A patch of small hydrophobic side chains surrounded by charged and polar ones is an awkward thing to bind: a partner has to cover the greasy part without burying any charge that it cannot satisfy. That was the problem posed by a site made of helices and an adjoining loop on L-dopachrome isomerase from Echinacea. The binder was a nanobody, and I number both chains sequentially, without an antibody numbering scheme. Every structure and effect on binding here was computed, not measured.

The target sequence: MPLIVINTNIQKSLIPEGFLKGFTKVYSEAVGREEKAINCSLFSGVEMIKNGTDDPACVITIQHTISQDTDGRRATNKILLDYMQTQLKLTDDIMTRFNVVFLTPGRDEIGTSTGLLCDKK

The starting nanobody: DVQLVESGGGLVQAGGSLRLSCAASGFTFSKYNMYWGRQAPGKGREWVSGITWKGTLTAYASSVKGRFTISRDNAKNTLYLQMNNLKPEDTALYYCAKWSVGDDGSAYWGQGTQVTVSS

A model of the two together, with the target as the first chain:
């Protein structure tokens, strides 16, 4: 059950229609997880300071109970950031202000309405 | 047993081209993302390029983007790397690997194929 949060100071008006659904499809293919199991939230237009400036920036936080190895994360990172750059029409320089954070919580660290994720089949 | 066998390396002059192949067996190739890595003498392993199991999404290290093209043929269980405009800094032992999520054996590599680019 991947839980993904995208935080960016990029304004909603600059984010194309279908961006978040497209991000979900790209992540699904990159890690071999069914699209419907992936949960993404987009927080656009938020206040952000990175390296002392408010120039465009983004932090993508991925919580996925199954981890990739380091080379897998390198590939996934490149695939996701290429999607971001293409869809948002960003320069290579601005992309240096984009980060992906990979977290691997245990199934016992994710709560559900009926208990914990480890309680589900 | 998982087996990855690289081929197609060799000696080439700068500006030349090579096409690497990686023959896969012992797993369902079409269900795995795959990548190429390389290791130059006295340096650590460097990720080069990756391709998703469907073959529709690719990624490249900045040092090779525009010069290298990764591809796969799922019917032949084979991964490819087309290397154009080769430079001396591309000299390395090139490995293919299967690309897994949450698997201790996710970084299974073949023996590699040597690419040497003369100036």
């Amino acid at each position: 059950m991947p839980l993904i949060v995208i935080n960016t100071n990029i304004q909603k008006s600059l984010i194309p229609e279908g961006f978040l659904k497209g991000f979900t499809k790209v992540y699904s293919e990159a890690v071999g997880r069914e699209e419907k199991a992936i949960n993404c939230s987009l927080f656009s237009g938020v206040e952000m300071i990175k390296n002392g400036t408010d120039d465009p920036a983004c932090v993508i936080t991925i919580q996925h109970t199954i981890s990739q190895d380091t080379d897998g994360r390198r590939a996934t990172n490149k695939i996701l950031l290429d999607y971001m750059q293409t869809q948002l029409k960003l320069t290579d320089d601005i992309m240096t202000r984009f980060n992906v954070v990979f977290l691997t919580p245990g199934r016992d660290e994710i709560g559900t309405s009926t208990g914990l994720l480890c309680d589900k089949k | 047993d998982v087996q990855l066998v690289e081929s197609g390396g060799g000696l080439v002059q700068a500006g030349g081209s090579l096409r690497l192949s990686c023959a896969a067996s012992g797993f369902t190739f079409s269900k795995y993302n795959m990548y190429w890595g390389r290791q130059a003498p006295g340096k650590g392993r460097e990720w080069v390029s990756g391709i998703t199991w469907k073959g529709t999404l690719t990624a490249y290290a900045s040092s090779v983007k525009g010069r290298f093209t990764i591809s796969r043929d799922n019917a032949k269980n084979t991964l490819y790397l087309q290397m154009n405009n080769l430079k001396p800094e591309d000299t390395a032992l090139y490995y293919c690997a299967k690309w897994s999520v949450g698997d201790d054996g996710s970084a299974y590599w073949g023996q590699g194929t040597q690419v040497t680019v003369s100036s």

The first round made two swaps in the binder's CDR3, W99H and A107S, and the predicted verdict was a greatly improved binder. The starting design could not be placed on the target with any confidence, but this one could. Binder H99 hydrogen-bonded to target Q68 and lay against Q68 and G72, while binder S107 engaged target D69 through both backbone and side chain. A smaller ring and an added hydroxyl plausibly suited this polar stretch, though neither can be credited alone. Both were carried forward.

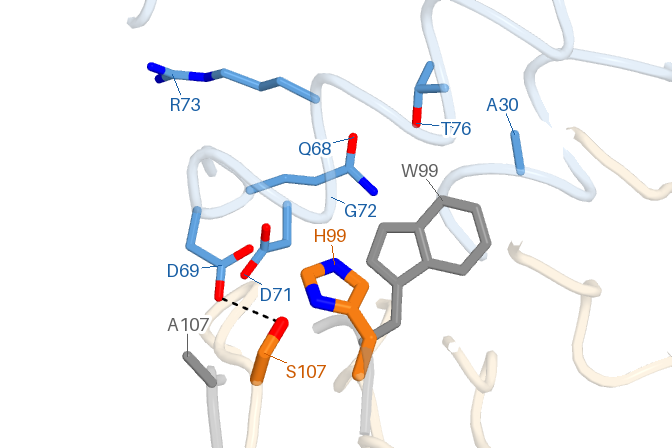
W99H and A107S near target Q68, D69, D71 and G72, with old side chains in gray, new ones in orange and target residues in blue. Each close-up shows one of several predicted models, with close polar atoms joined by dashes; some don't hold up in repeat predictions, and the text doesn't count them.

Round two tried G102I, also in CDR3, and the prediction showed essentially no change from the best design so far. The glycine had made a backbone-to-backbone hydrogen bond with target V31, whereas the isoleucine only grazed target G32. Binder V101 took over the bond to V31, which may have compensated, although a few other contacts went missing. The swap was not kept.

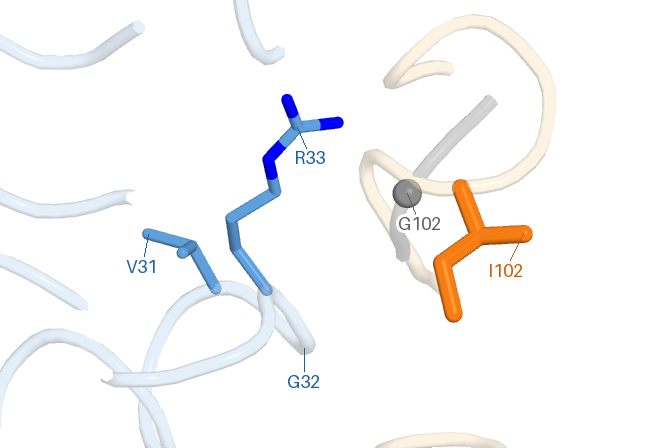
G102I beside target V31, G32 and R33.

K54H in CDR2 and S106Y in CDR3 came next, and together they were expected to lower affinity sharply. Binder K54 had rested against target E29, and binder S106 had just brushed target D69; the variant had no reliable placement. Removing a positive charge beside a glutamate could have hurt, as could adding a large ring at the edge of the interface. Both were dropped.

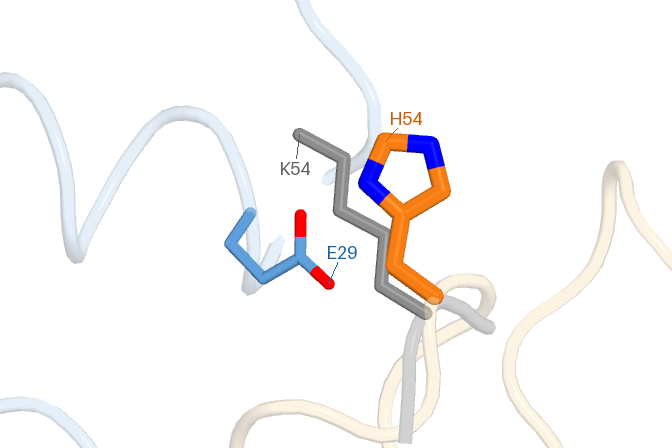
K54H with target E29.

Round four combined D104E and S106V in CDR3, and affinity was estimated to be lower than that of the best design so far. The original residues had made only glancing contact, with target S67 and D69 respectively, and neither replacement touched the target consistently. Such small differences hardly explain the loss, and the pair was set aside.

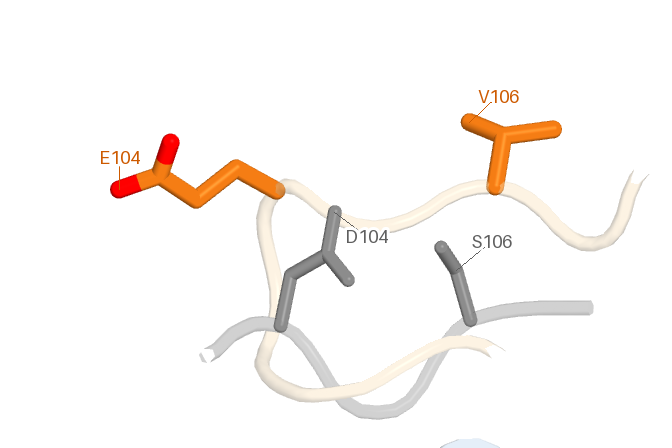
D104E and S106V, with the old binder laid onto the new pose.

In round five, the computed effect of H99L with S107A was strongly detrimental. These swaps removed the side chains that had hydrogen-bonded to target Q68 and D69, and the binder no longer settled into a definite position. I took this as support for polar pairing between CDR3 and the target loop, without learning which half mattered more. H99 and S107 stayed.

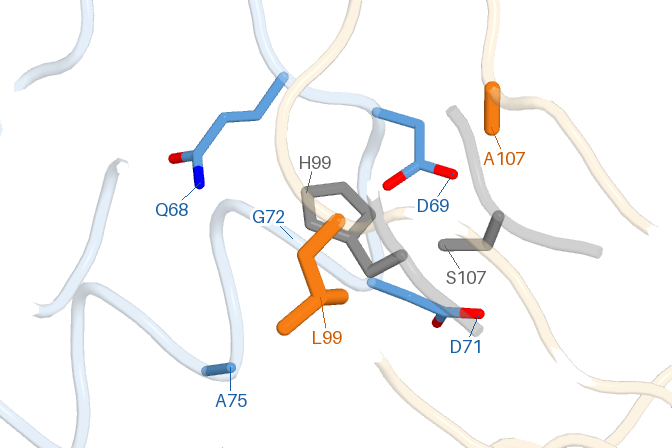
H99L and S107A near target Q68, D69, D71 and G72.

Round six made the single CDR2 swap T58M, which was modelled as an impaired binder. The threonine had skimmed target I79 and D82, and the methionine skimmed only D82. Elsewhere, the salt bridge from binder K65 to target D82 disappeared, as did the backbone bond from binder G102 to target V31. The longer side chain seemed to disturb the fit without gaining any packing, and T58 was retained.

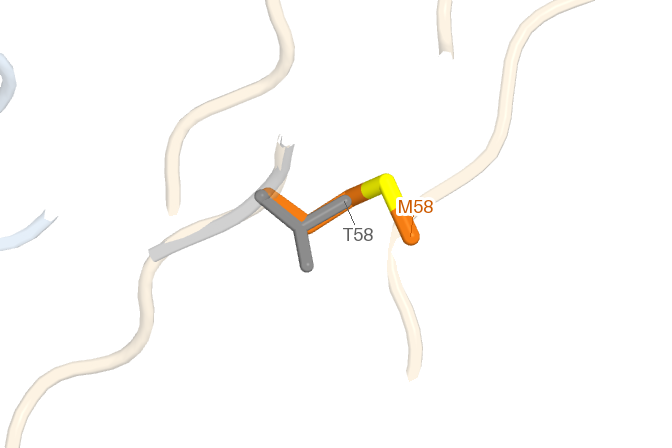
The T58M swap in the binder.

Next door, L57Y was predicted to be an improvement on the best design so far. Leucine and tyrosine both lay against target V26, E29 and I79, and the one new contact was a hydrogen bond from the backbone of binder T56 to target E29. Probably the broader ring covered the two aliphatic side chains more fully and helped seat CDR2 against the glutamate. Y57 was carried forward.

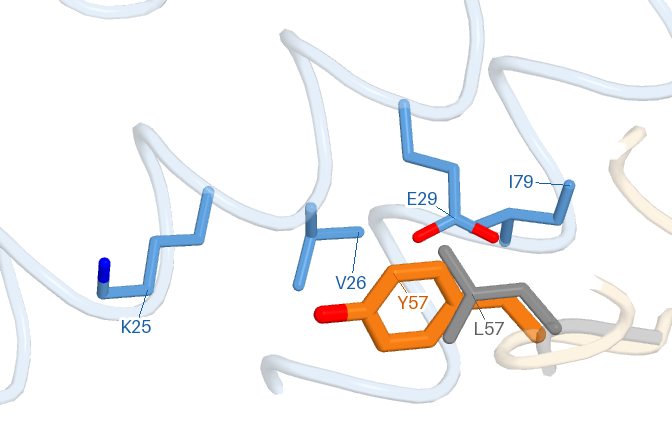
L57Y with target K25, V26, E29 and I79.

Round eight paired W53R in CDR2 with H99L in CDR3, and this was expected to reduce affinity greatly. Binder R53 still touched target E29 but lacked the tryptophan's hydrogen bond to its backbone. Binder L99 sat against target D71 and G72, having given up Q68. Two hydrogen bonds appeared elsewhere, but binder Y35 lost its packing with target G72 and A75, and binder Y57 came away from target I79. The new bonds apparently did not make up for this, and neither swap was kept.

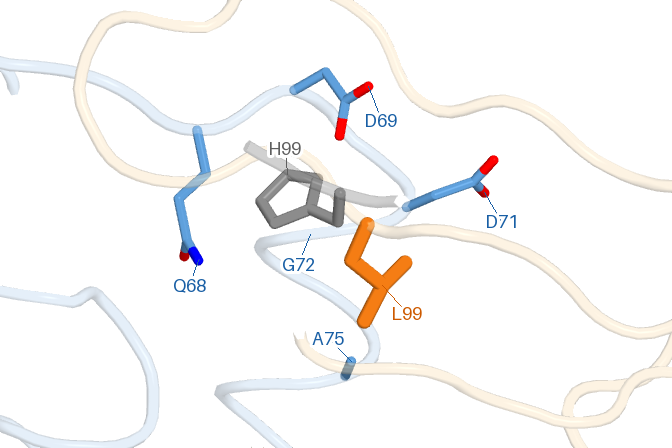
H99L among target Q68, D69, D71, G72 and A75.

With W53R alone, in round nine, estimated affinity was far below that of the best design so far. The arginine left target E29 for G32, and binder Y35 again lost its packing with target G72 and A75, although it gained a hydrogen bond to D71. A flat aromatic face at position 53 seemed to brace the binder in a way that a flexible cation could not, even beside a glutamate. Since this swap sufficed for a large loss, the previous result could not be blamed on H99L. The arginine was discarded.

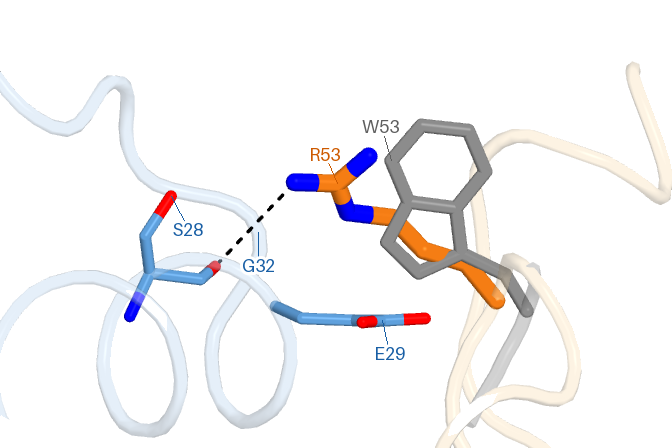
W53R near target S28, E29 and G32.

Round ten introduced Y57Q and T58K in CDR2, with a severely unfavorable effect on predicted binding. Binder Y57 had covered target V26, E29 and I79, with binder T58 at the fringe of I79, and the variant could not be docked convincingly. Glutamine is a poor substitute for a ring over hydrophobic side chains, but the lysine may have contributed too. Both were rejected.

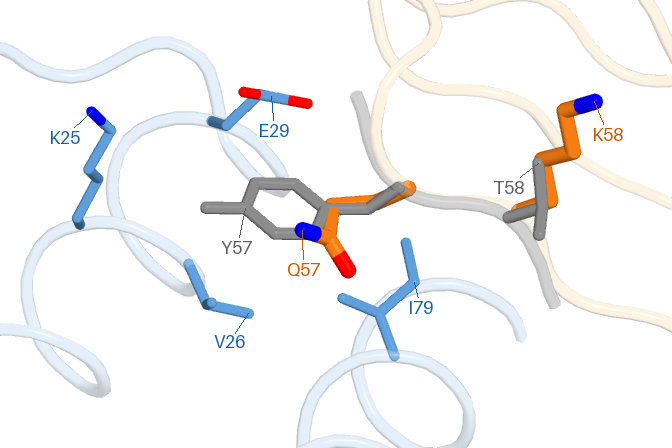
Y57Q and T58K with target K25, V26, E29 and I79.

For Y35F in CDR1 together with Y57H in CDR2, the computed verdict was a badly impaired binder. Binder Y35 had lain across target D71, G72 and A75, and binder Y57 across V26, E29 and I79; no trustworthy complex remained. Histidine may be too small and polar for the latter patch, although the missing hydroxyl at position 35 was not tested separately. The pair was not adopted.

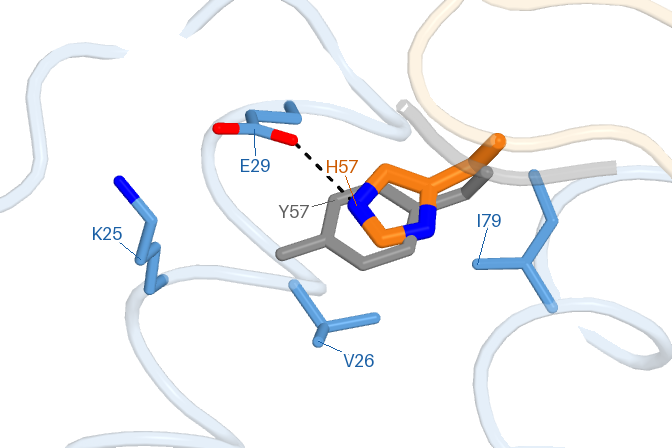
Y57H with target K25, V26, E29 and I79.

Round twelve, T52E in CDR2 with S106H in CDR3, was predicted to be a large step back from the best design so far. Binder T52 had both touched and hydrogen-bonded to target E29, whereas binder S106 had scarcely reached target D69. The variant found no dependable pose. Placing one carboxylate against another is my first suspect, though the histidine cannot be cleared. Neither went forward.

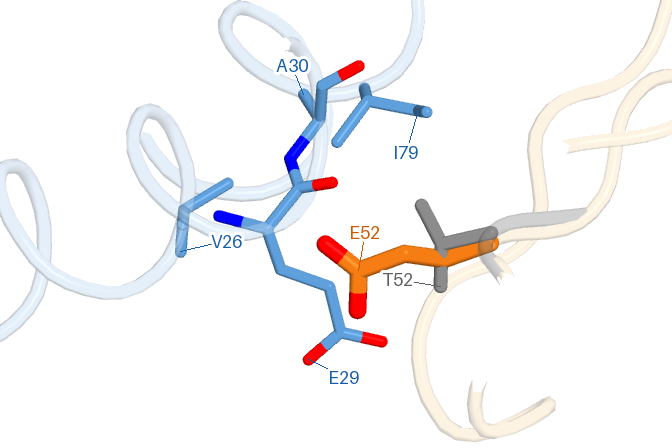
T52E near target V26, E29, A30 and I79, with the variant laid onto the earlier design's pose.

G102E and S107R, both in CDR3, were then tried together and were expected to weaken binding considerably. Binder R107 formed salt bridges with target D69 and D71 in place of the serine's hydrogen bonds to D69. However, binder E102 lost the glycine's backbone bond to target V31 and only brushed I66 and S67, and the hydrogen bonds from binder W53 and H99 to target E29 and Q68 also went. Attractive charge pairs apparently could not offset a poorer fit overall, and both swaps were dropped.

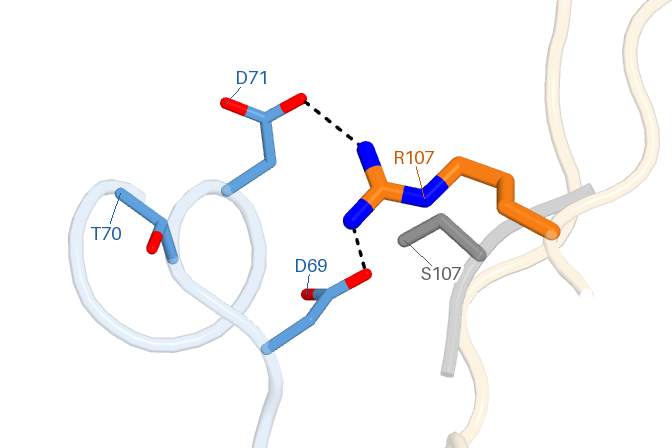
S107R beside target D69, T70 and D71, with the old binder laid onto the new pose.

Round fourteen combined Y35S in CDR1 with W53F in CDR2, and affinity was estimated to be higher than that of the best design so far. Locally there were only losses: binder S35 hardly reached target A75, and binder F53 stayed against target E29 without the indole's hydrogen bond. Elsewhere, binder Y57 gained packing with target K25, binder H99 exchanged target Q68 for D71, and binder V101 exchanged target G32 for I66. My reading is that trimming bulk, while keeping a ring at position 53, let the loops settle differently. The two contributions could not be separated, and both swaps were carried forward.

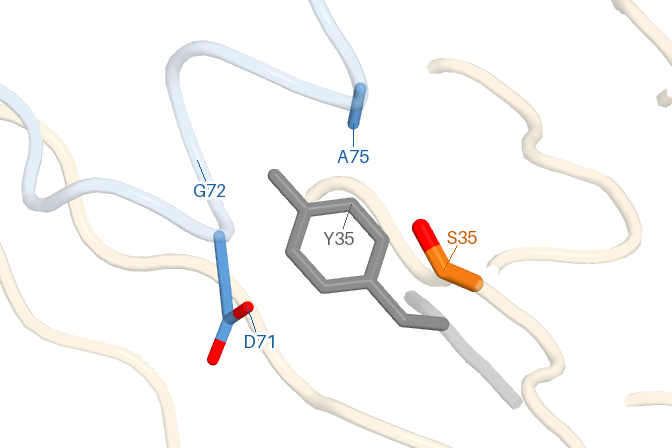
Y35S with target D71, G72 and A75.

In round fifteen, the modelled effect of G102S in CDR3 was highly detrimental. By now the backbone of binder G102 was hydrogen-bonded to target S67, no longer to V31. The serine merely grazed target I66, the backbone bonds from binder D103 and G105 to target S67 were lost, and binder V101 came off I66. This arrangement of the loop probably relied on glycine's small size or conformational freedom, whereas the earlier one had tolerated even isoleucine. G102 was kept.

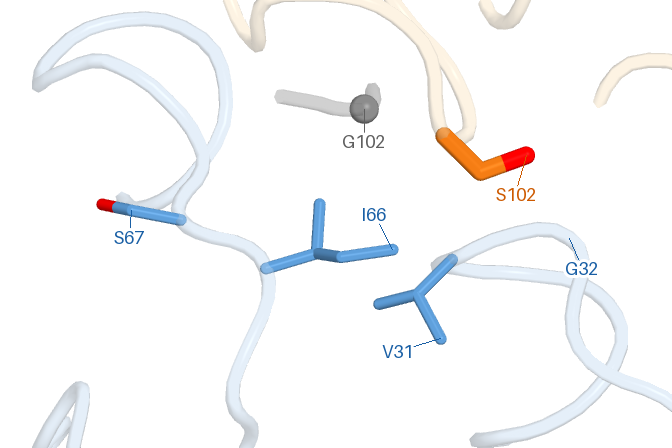
G102S among target V31, G32, I66 and S67.

Round sixteen tested S107H in CDR3, and the prediction was a much poorer binder. The serine had hydrogen-bonded to target D69 through backbone and hydroxyl while nestling against D71; the histidine held no consistent contact. The whole pose shifted, separating binder Y57, A59 and H99 from target K25, I79 and G72, respectively. That suggested a snug spot suited to a small hydrogen-bonding residue, and S107 remained.

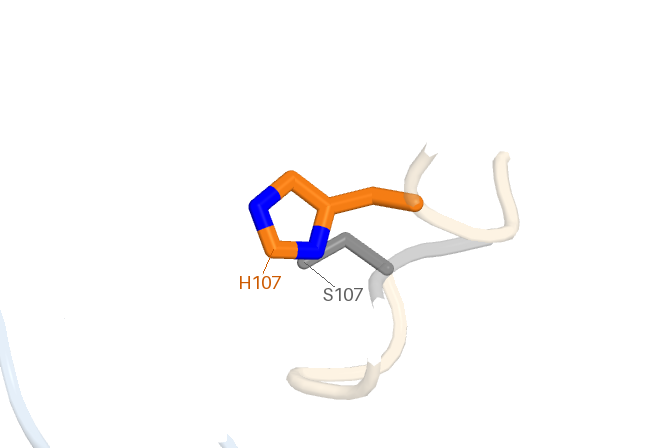
S107H, with the old binder laid onto the new pose.

Round seventeen made two CDR2 swaps, T52H and Y57M, computed to be a major regression from the best design so far. Binder T52 had hydrogen-bonded to target E29, and binder Y57 had spanned target K25, V26, E29 and I79. The variant could not be placed with confidence, so crowding at position 52 and loss of the ring at 57 both remained possible causes. Neither was retained.

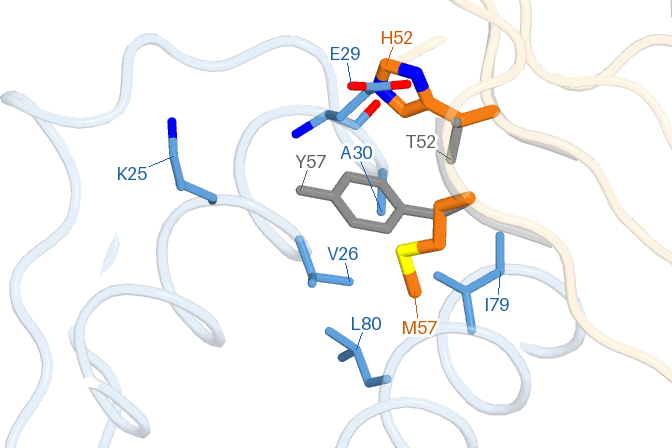
T52H and Y57M near target K25, V26, E29 and I79, with the variant laid onto the earlier design's pose.

The best design overall was therefore the one from round fourteen, carrying Y35S, W53F, L57Y, W99H and A107S. It was predicted to bind far better than the start, with a confidently modelled interface.

Its sequence: DVQLVESGGGLVQAGGSLRLSCAASGFTFSKYNMSWGRQAPGKGREWVSGITFKGTYTAYASSVKGRFTISRDNAKNTLYLQMNNLKPEDTALYYCAKHSVGDDGSSYWGQGTQVTVSS

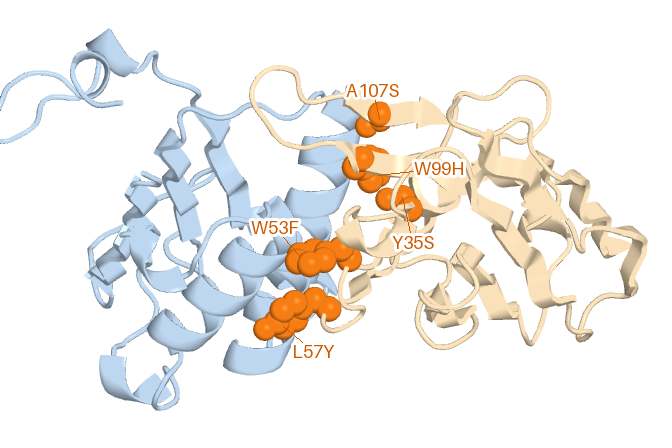
The whole final complex, with the target in pale blue, the binder in pale orange and the side chains that differ from the start as orange spheres.

What the predictions favored was a binder that gripped this target in two places. Around target E29, CDR2 supplied short hydroxyl side chains at T52 and T56 for hydrogen bonding, a lysine at 54, an aromatic ring at 53, and a tyrosine at 57 to cover target V26 and I79. Along target I66 to G72, CDR3 supplied packing from H99 and V101, a glycine at 102 that let the backbone bond to target S67, and a serine at 107 for target D69. A small residue at binder position 35 was favored in combination with F53. The binder's framework added support that no swap tested, with W47 against target R74 and K78, K65 paired with target D82, and W109 bonded to target D71.

The predictions argued against arginine at binder position 53, methionine at 58, bulk at 107, and replacing G102 once its loop lay along target S67. They also disfavored replacing T52 or Y57, although that evidence came only from paired swaps. Despite the acidic residues at this site, adding positive charge never improved predicted binding; well-placed rings, small hydroxyl groups and a closely fitting backbone fared better.